The surface covered by the binder consisted of a helix and a neighbouring β-strand of the target, a DUF6894 domain-containing protein from Bradyrhizobium. The 68-residue minibinder laid its first helix against the target helix and paired its third strand with the target strand through backbone hydrogen bonds.

Target sequence: MPRYYFDLCDDNGVARDEEGLELSSARAVQAEAAKSVADMAREGVMSAPSAGARQKMAIDVRDAGGPVMQVTFSFSIEIFNPRSQ

Starting binder sequence: SPGRRKKAAELAELLTAQLRRLLGDIPGVEVRGRLEYYGDRSILYIDVRLSPTTFVAFRIDVDIYRLN

This is the structural model for those sequences.
């Protein structure tokens, strides 16, 4: 069964996945990537310091043959002042 | 790039579902996603309403090089 590694990247650096996961299908790889991206997105939102904050992060998926896919994401927080509506 | 678009759409569905799972237990939170194609790029936009006045906009770029 192929082993895939999910490296987490943000503005502070790279957290290399040295353990990896044995996954038997492309769908399983996509599901794990989606879960990892969602976890990072949630943590980024919950820890964002202020309105207008922007953070860029990525999940780099690789196997023994090298890069498989990359999911890059960024987000911004918008607060609408009731007067500006 | 039909094969890449199909894989991007599958990832978009999975990601949107995961964000709804992780954020949707917060009262009043709504999550909406749309997938757009720009040439050979696939970009998922996800809008999260955290409160009546606070919104988060995600832009998620998906690049699939190879997947068995």
């Amino acid at each position: 069964m192929p082993r895939y590694y999910f490296d987490l990247c943000d503005d502070n650096g790279v957290a290399r996945d040295e353990e990896g996961l044995e996954l038997s299908s492309a769908r399983a790889v996509q599901a794990e990537a989606a879960k990892s991206v969602a976890d990072m997105a949630r943590e980024g939102v919950m820890s964002a310091p202020s309105a207008g904050a922007r953070q860029k992060m990525a999940i780099d998926v690789r196997d023994a043959g090298g890069p498989v896919m990359q999911v890059t994401f960024s987000f911004s927080i918008e607060i609408f002042n009731p007067r500006s509506q | 790039s039909p094969g890449r678009r199909k894989k991007a759409a599958e990832l978009a569905e999975l990601l949107t579902a995961q964000l709804r799972r992780l954020l949707g237990d917060i009262p009043g939170v709504e999550v909406r996603g749309r997938l757009e194609y720009y040439g050979d790029r696939s970009i998922l936009y996800i809008d999260v309403r955290l409160s009546p006045t606070t919104f988060v906009a995600f832009r998620i770029d998906v690049d699939i090089y190879r997947l068995n």

All structures and mutational effects were inferred from computational prediction, and none was measured. Each binder mutant was built on, and compared with, the incumbent, the best design up to that point.

## L22→A

In the starting design, L22 of the binder helix rested against target A38 and R42. With alanine in its place, predicted binding was much stronger, and the mutant became the incumbent. A22 still met A38 and made a backbone hydrogen bond to R42, while binder R21 and D25 gained salt bridges to target D39 and R42, respectively. The smaller side chain probably let these charged groups approach each other.

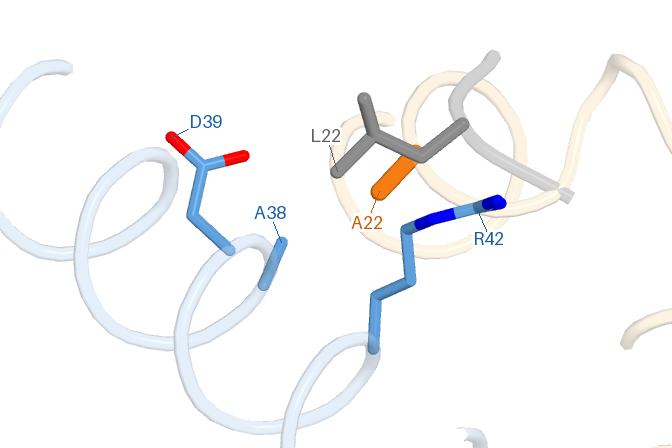
L22→A beside target A38, D39 and R42, with the old side chain in gray, the new one in orange and target residues in blue. In every panel, a dashed line is a polar contact in that particular model; a bond that most other predictions lack is treated as absent in the text.

## L19→D

One turn earlier in the helix, L19 also lay against target A38. Aspartate here greatly reduced predicted binding. D19 only grazed target V37, A38 and A41, a nonpolar patch that presumably offered nothing to compensate for desolvating a charge.

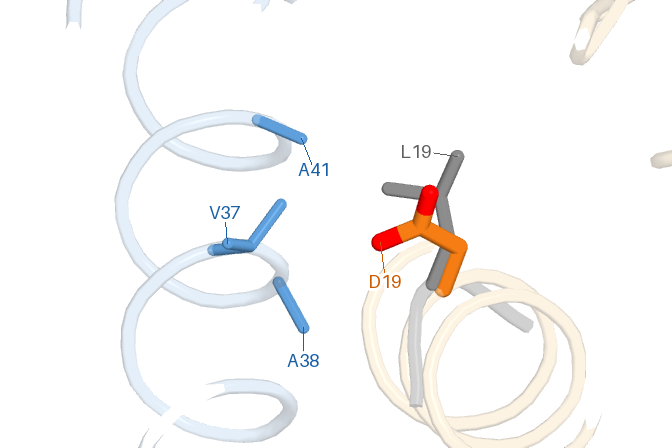
L19→D with target V37, A38 and A41.

## R21→E + T54→E + F55→P + I64→N

Binder R21 formed the salt bridge to target D39. In the binder strand, T54 skimmed target I77 to I79, F55 paired with the backbone of target E78 and leaned on F80, and I64 met target M69. The mutant underperformed badly in silico. The salt bridge, the E78 hydrogen bond and the I64 packing all disappeared. Charge reversal and proline's lack of an amide hydrogen were plausible causes, but no mutation was isolated.

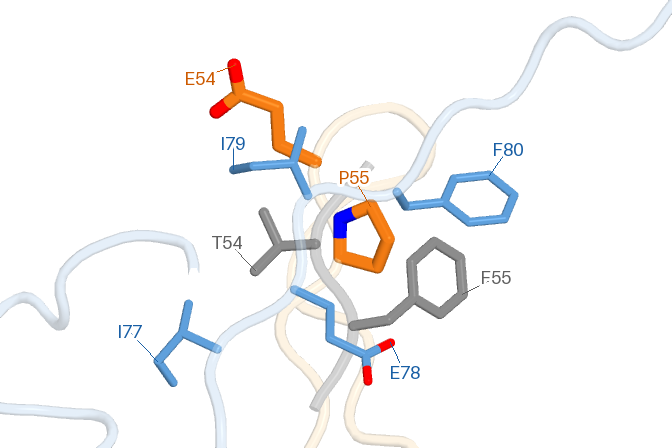
F55→P and T54→E with target I77, E78, I79 and F80.

## R59→A

Midway along the binder strand, R59 shared a backbone hydrogen bond with target S74. Truncation to alanine left predicted binding essentially unchanged. The bond persisted, suggesting that this position contributed mainly through its backbone.

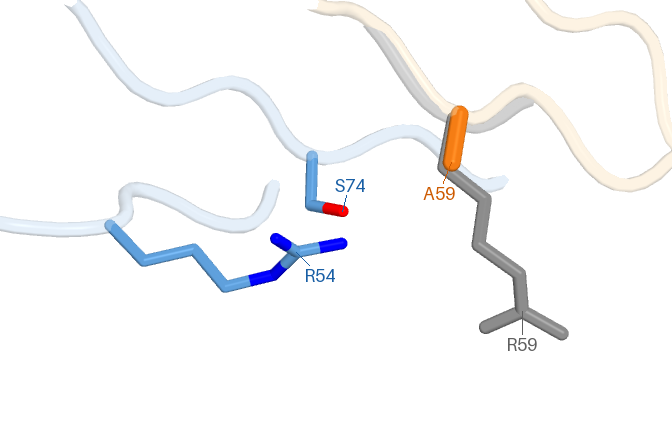
R59→A with target R54 and S74.

## L15→V + T53→D + F55→Y + R59→E

Helix residue L15 touched target A34 and V37, while T53, F55 and R59 made backbone bonds to target F80, E78 and S74, respectively. The combination was computed to be roughly neutral. V15 reached only A34, and the ring at position 55 moved from F80 to E78. All three backbone bonds survived, which may explain the tolerance.

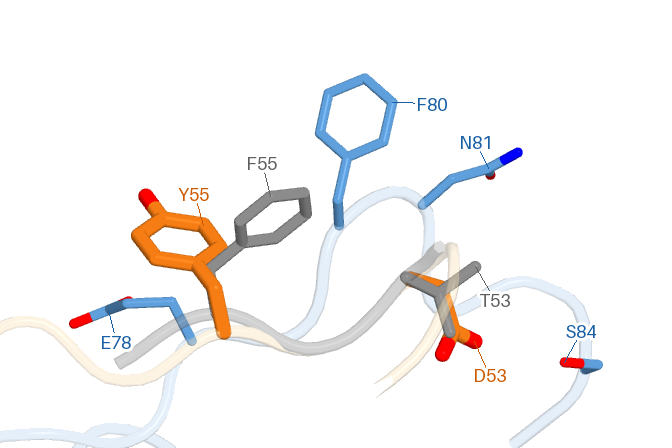
F55→Y and T53→D with target E78, F80, N81 and S84.

## I26→M

I26, in the loop after the binder helix, contacted target M46. Methionine performed about as well in silico. It found no stable partner on the target, so the original contact appeared dispensable.

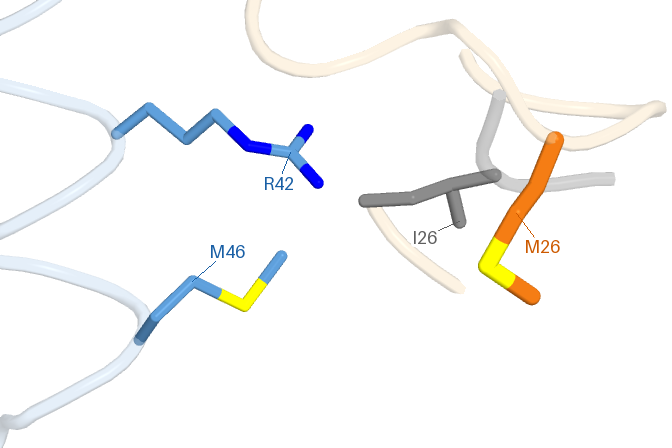
I26→M with target R42 and M46.

## L11→D + L15→V + L19→Y + I64→M

Along the binder helix, L11 met target Q30, L15 met A34 and V37, and L19 met A38; strand residue I64 lay on target M69. Predicted binding was far weaker after these mutations. D11 gained a salt bridge to target R27 and Y19 spread across target V37, A38 and A41, but V15 and M64 hardly reached the target, and binder D61 lost its backbone bond to target T72. The losses apparently outweighed the gains, although no single mutation could be blamed.

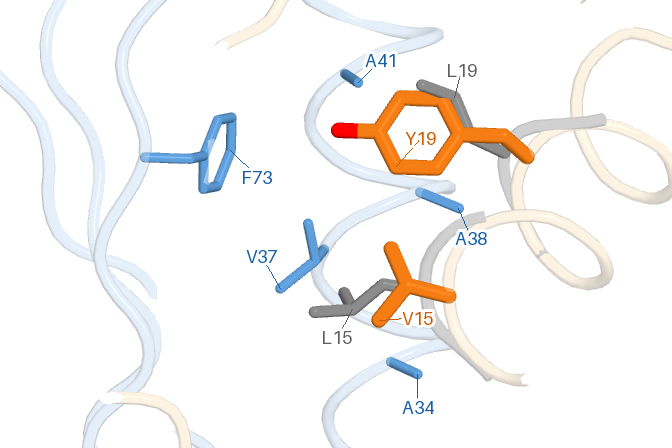
L19→Y and L15→V with target A34, V37, A38, A41 and F73.

## A57→P

Strand residue A57 was hydrogen-bonded to the backbone of target S76. Proline was computed to be favorable and was carried forward alongside A22. It gave up that bond but settled against target E78, and binder F58 gained contact with target F73. The added packing, perhaps with a stiffer backbone, may have repaid the lost bond.

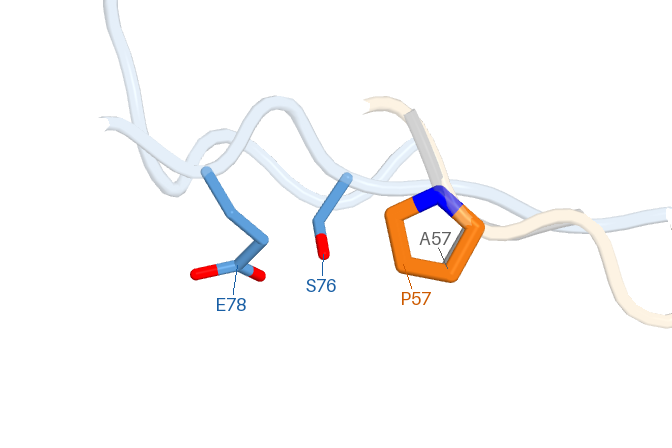
A57→P with target S76 and E78.

## L19→K + R21→W + D63→N + L67→F

Helix residues L19 and R21 engaged target A38 and D39, binder D63 paired with the backbone of target Q70, and loop residue L67 nestled among target A26, V29, Q30 and V68. Predicted binding was sharply reduced. The mutant could not be placed reliably on the target, leaving its contacts unknown. Lysine facing a nonpolar patch was one possible cause among several.

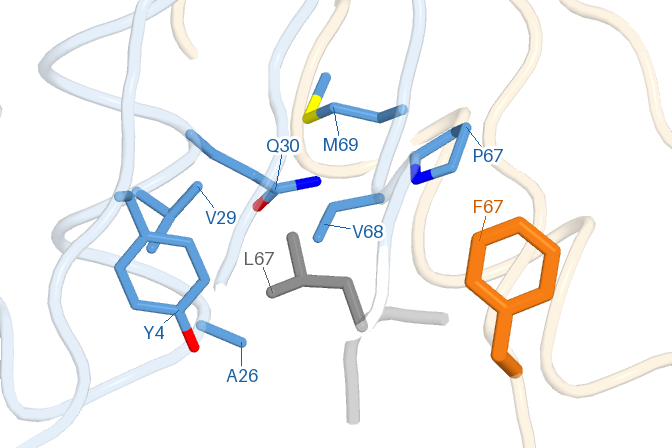
L67→F, overlaid on the incumbent's pose, with target residues including A26, V29, Q30 and V68.

## L23→F

Near the end of the binder helix, L23 lay against target R42. Phenylalanine made little difference to predicted binding and was not kept. Its ring also reached target V45 and M46, but binder F58 and I26 lost their respective contacts with those residues, so packing was seemingly just redistributed.

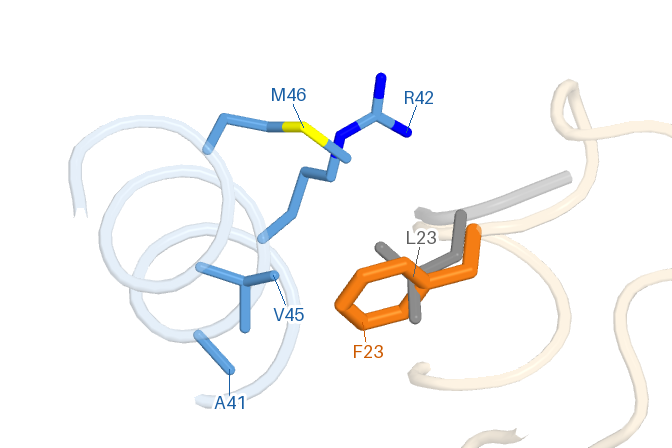
L23→F with target A41, R42, V45 and M46.

## L19→F

The incumbent's L19 still rested on target A38. With phenylalanine there, predicted binding was about the same, and leucine stayed. The ring covered target V37, A38 and A41, suggesting room for a larger nonpolar group without clear benefit from size alone.

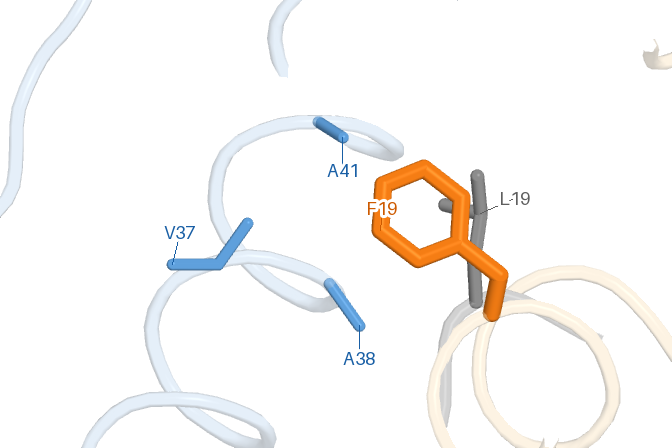
L19→F with target V37, A38 and A41.

## R59→E

This mutation reversed the charge of R59, the backbone partner of target S74. Its computed effect was negligible. E59 kept the backbone bond and added a salt bridge to target R54, perhaps too exposed to solvent to contribute much.

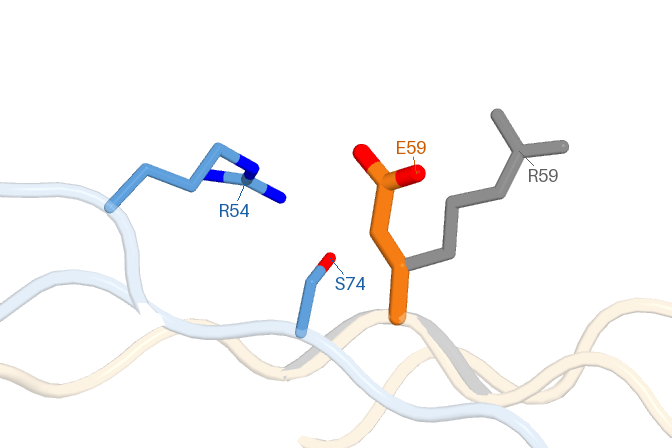
R59→E with target R54 and S74.

## L15→D

L15 sat against target A34 and V37, between the two helices. Aspartate was computed to be highly unfavorable. No dependable arrangement of the complex emerged, but burying a carboxylate against these nonpolar residues would be expected to be costly.

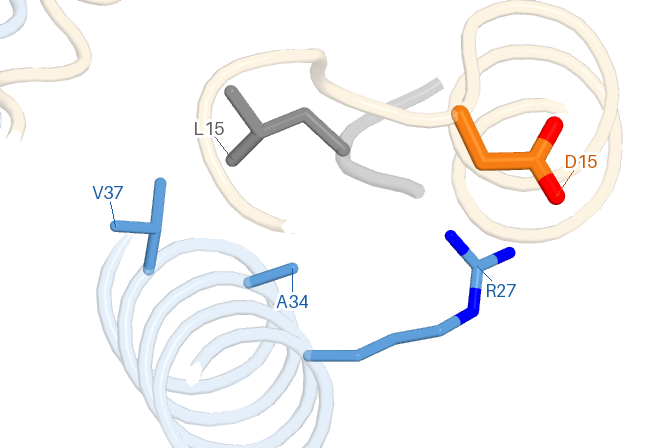
L15→D, overlaid on the incumbent's pose, with target R27, A34 and V37.

## L19→S

Serine replaced the leucine lying on target A38. The mutant underperformed in silico. S19 merely brushed A38, and binder I26 lost contact with target M46. Together with the aspartate and phenylalanine results, this suggested that position 19 needed nonpolar bulk, with charge imposing a further cost.

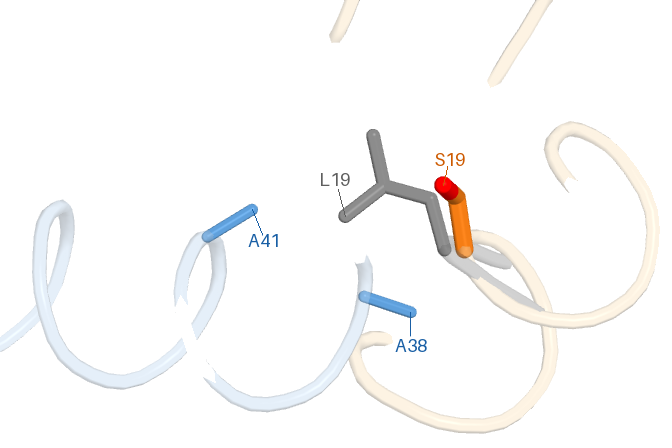
L19→S with target A38 and A41.

## L19→F + L23→F + R59→E + V62→L

Helix residues L19 and L23 touched target A38 and R42, while in the strand R59 paired with target S74 and V62 contacted target V71. This mutant outperformed the incumbent in silico and replaced it. F19 covered target V37, A38 and A41, F23 met target R42 and V45, and binder L11 gained contact with target M69. E59 retained its backbone bond, whereas L62 only skirted target Q70 and V71. The first three mutations had each been neutral alone, so the gain could have reflected their combination, V62→L, or both.

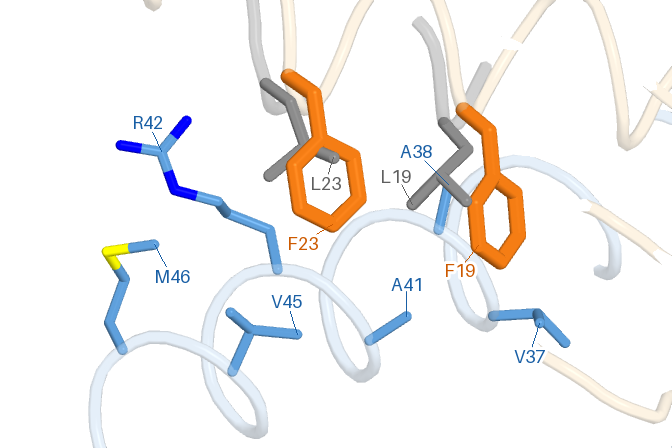
L19→F and L23→F with target V37, A38, A41, R42, V45 and M46.

## P57→Q + F58→M + E59→D + L67→R

In the binder strand, P57 touched target E78, F58 met target A41, F73 and F75, and E59 paired with target S74. L67 occupied the site formed by target A26, V29, Q30 and V68. Predicted binding was weaker for the mutant. Q57 restored the backbone bond to target S76, M58 kept the same partners and D59 formed a salt bridge with target R54, but R67 retained only a glancing contact with V68. Loss of the leucine's packing was a likely, though unisolated, cause.

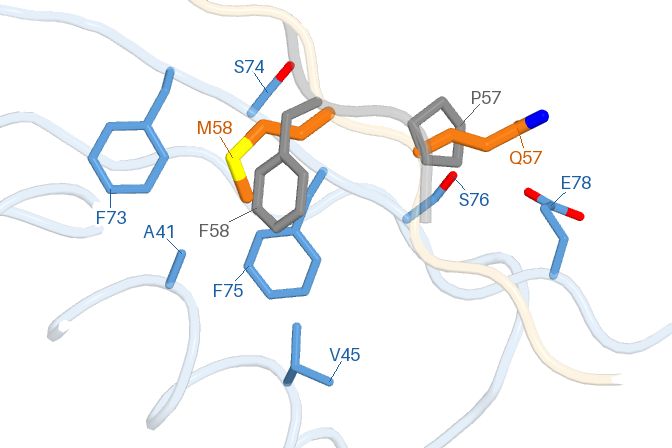
F58→M and P57→Q with target residues including A41, F73, F75, S76 and E78.

## The resulting interface

The best design overall carried L19→F + L22→A + L23→F + A57→P + R59→E + V62→L. Its interface was modelled with confidence, and its predicted binding was far stronger than that of the starting design.

Final binder sequence: SPGRRKKAAELAELLTAQFRRAFGDIPGVEVRGRLEYYGDRSILYIDVRLSPTTFVPFEIDLDIYRLN

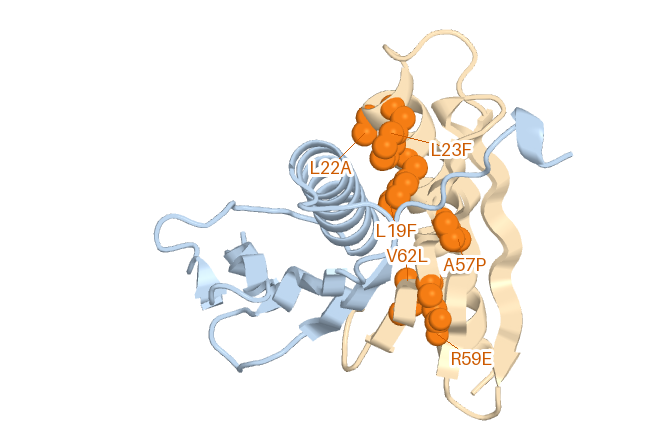
The whole final complex, with the target in pale blue, the binder in pale orange and side chains that differ from the start as orange spheres.

Against the target helix, the predictions favored nonpolar binder residues: leucine at 15, leucine or phenylalanine at 19 and 23, and a small alanine at 22, flanked by R21 and D25 to pair with target D39 and R42. Along the target strand they favored extended backbone pairing, with considerable side-chain freedom at binder position 59 and a proline at 57. The best design also kept hydrophobic F58, I64 and L67, although these were varied only in combinations. The clearest choices to avoid, by prediction, were aspartate at binder position 15 or 19, serine at 19 and the bulk of leucine at 22.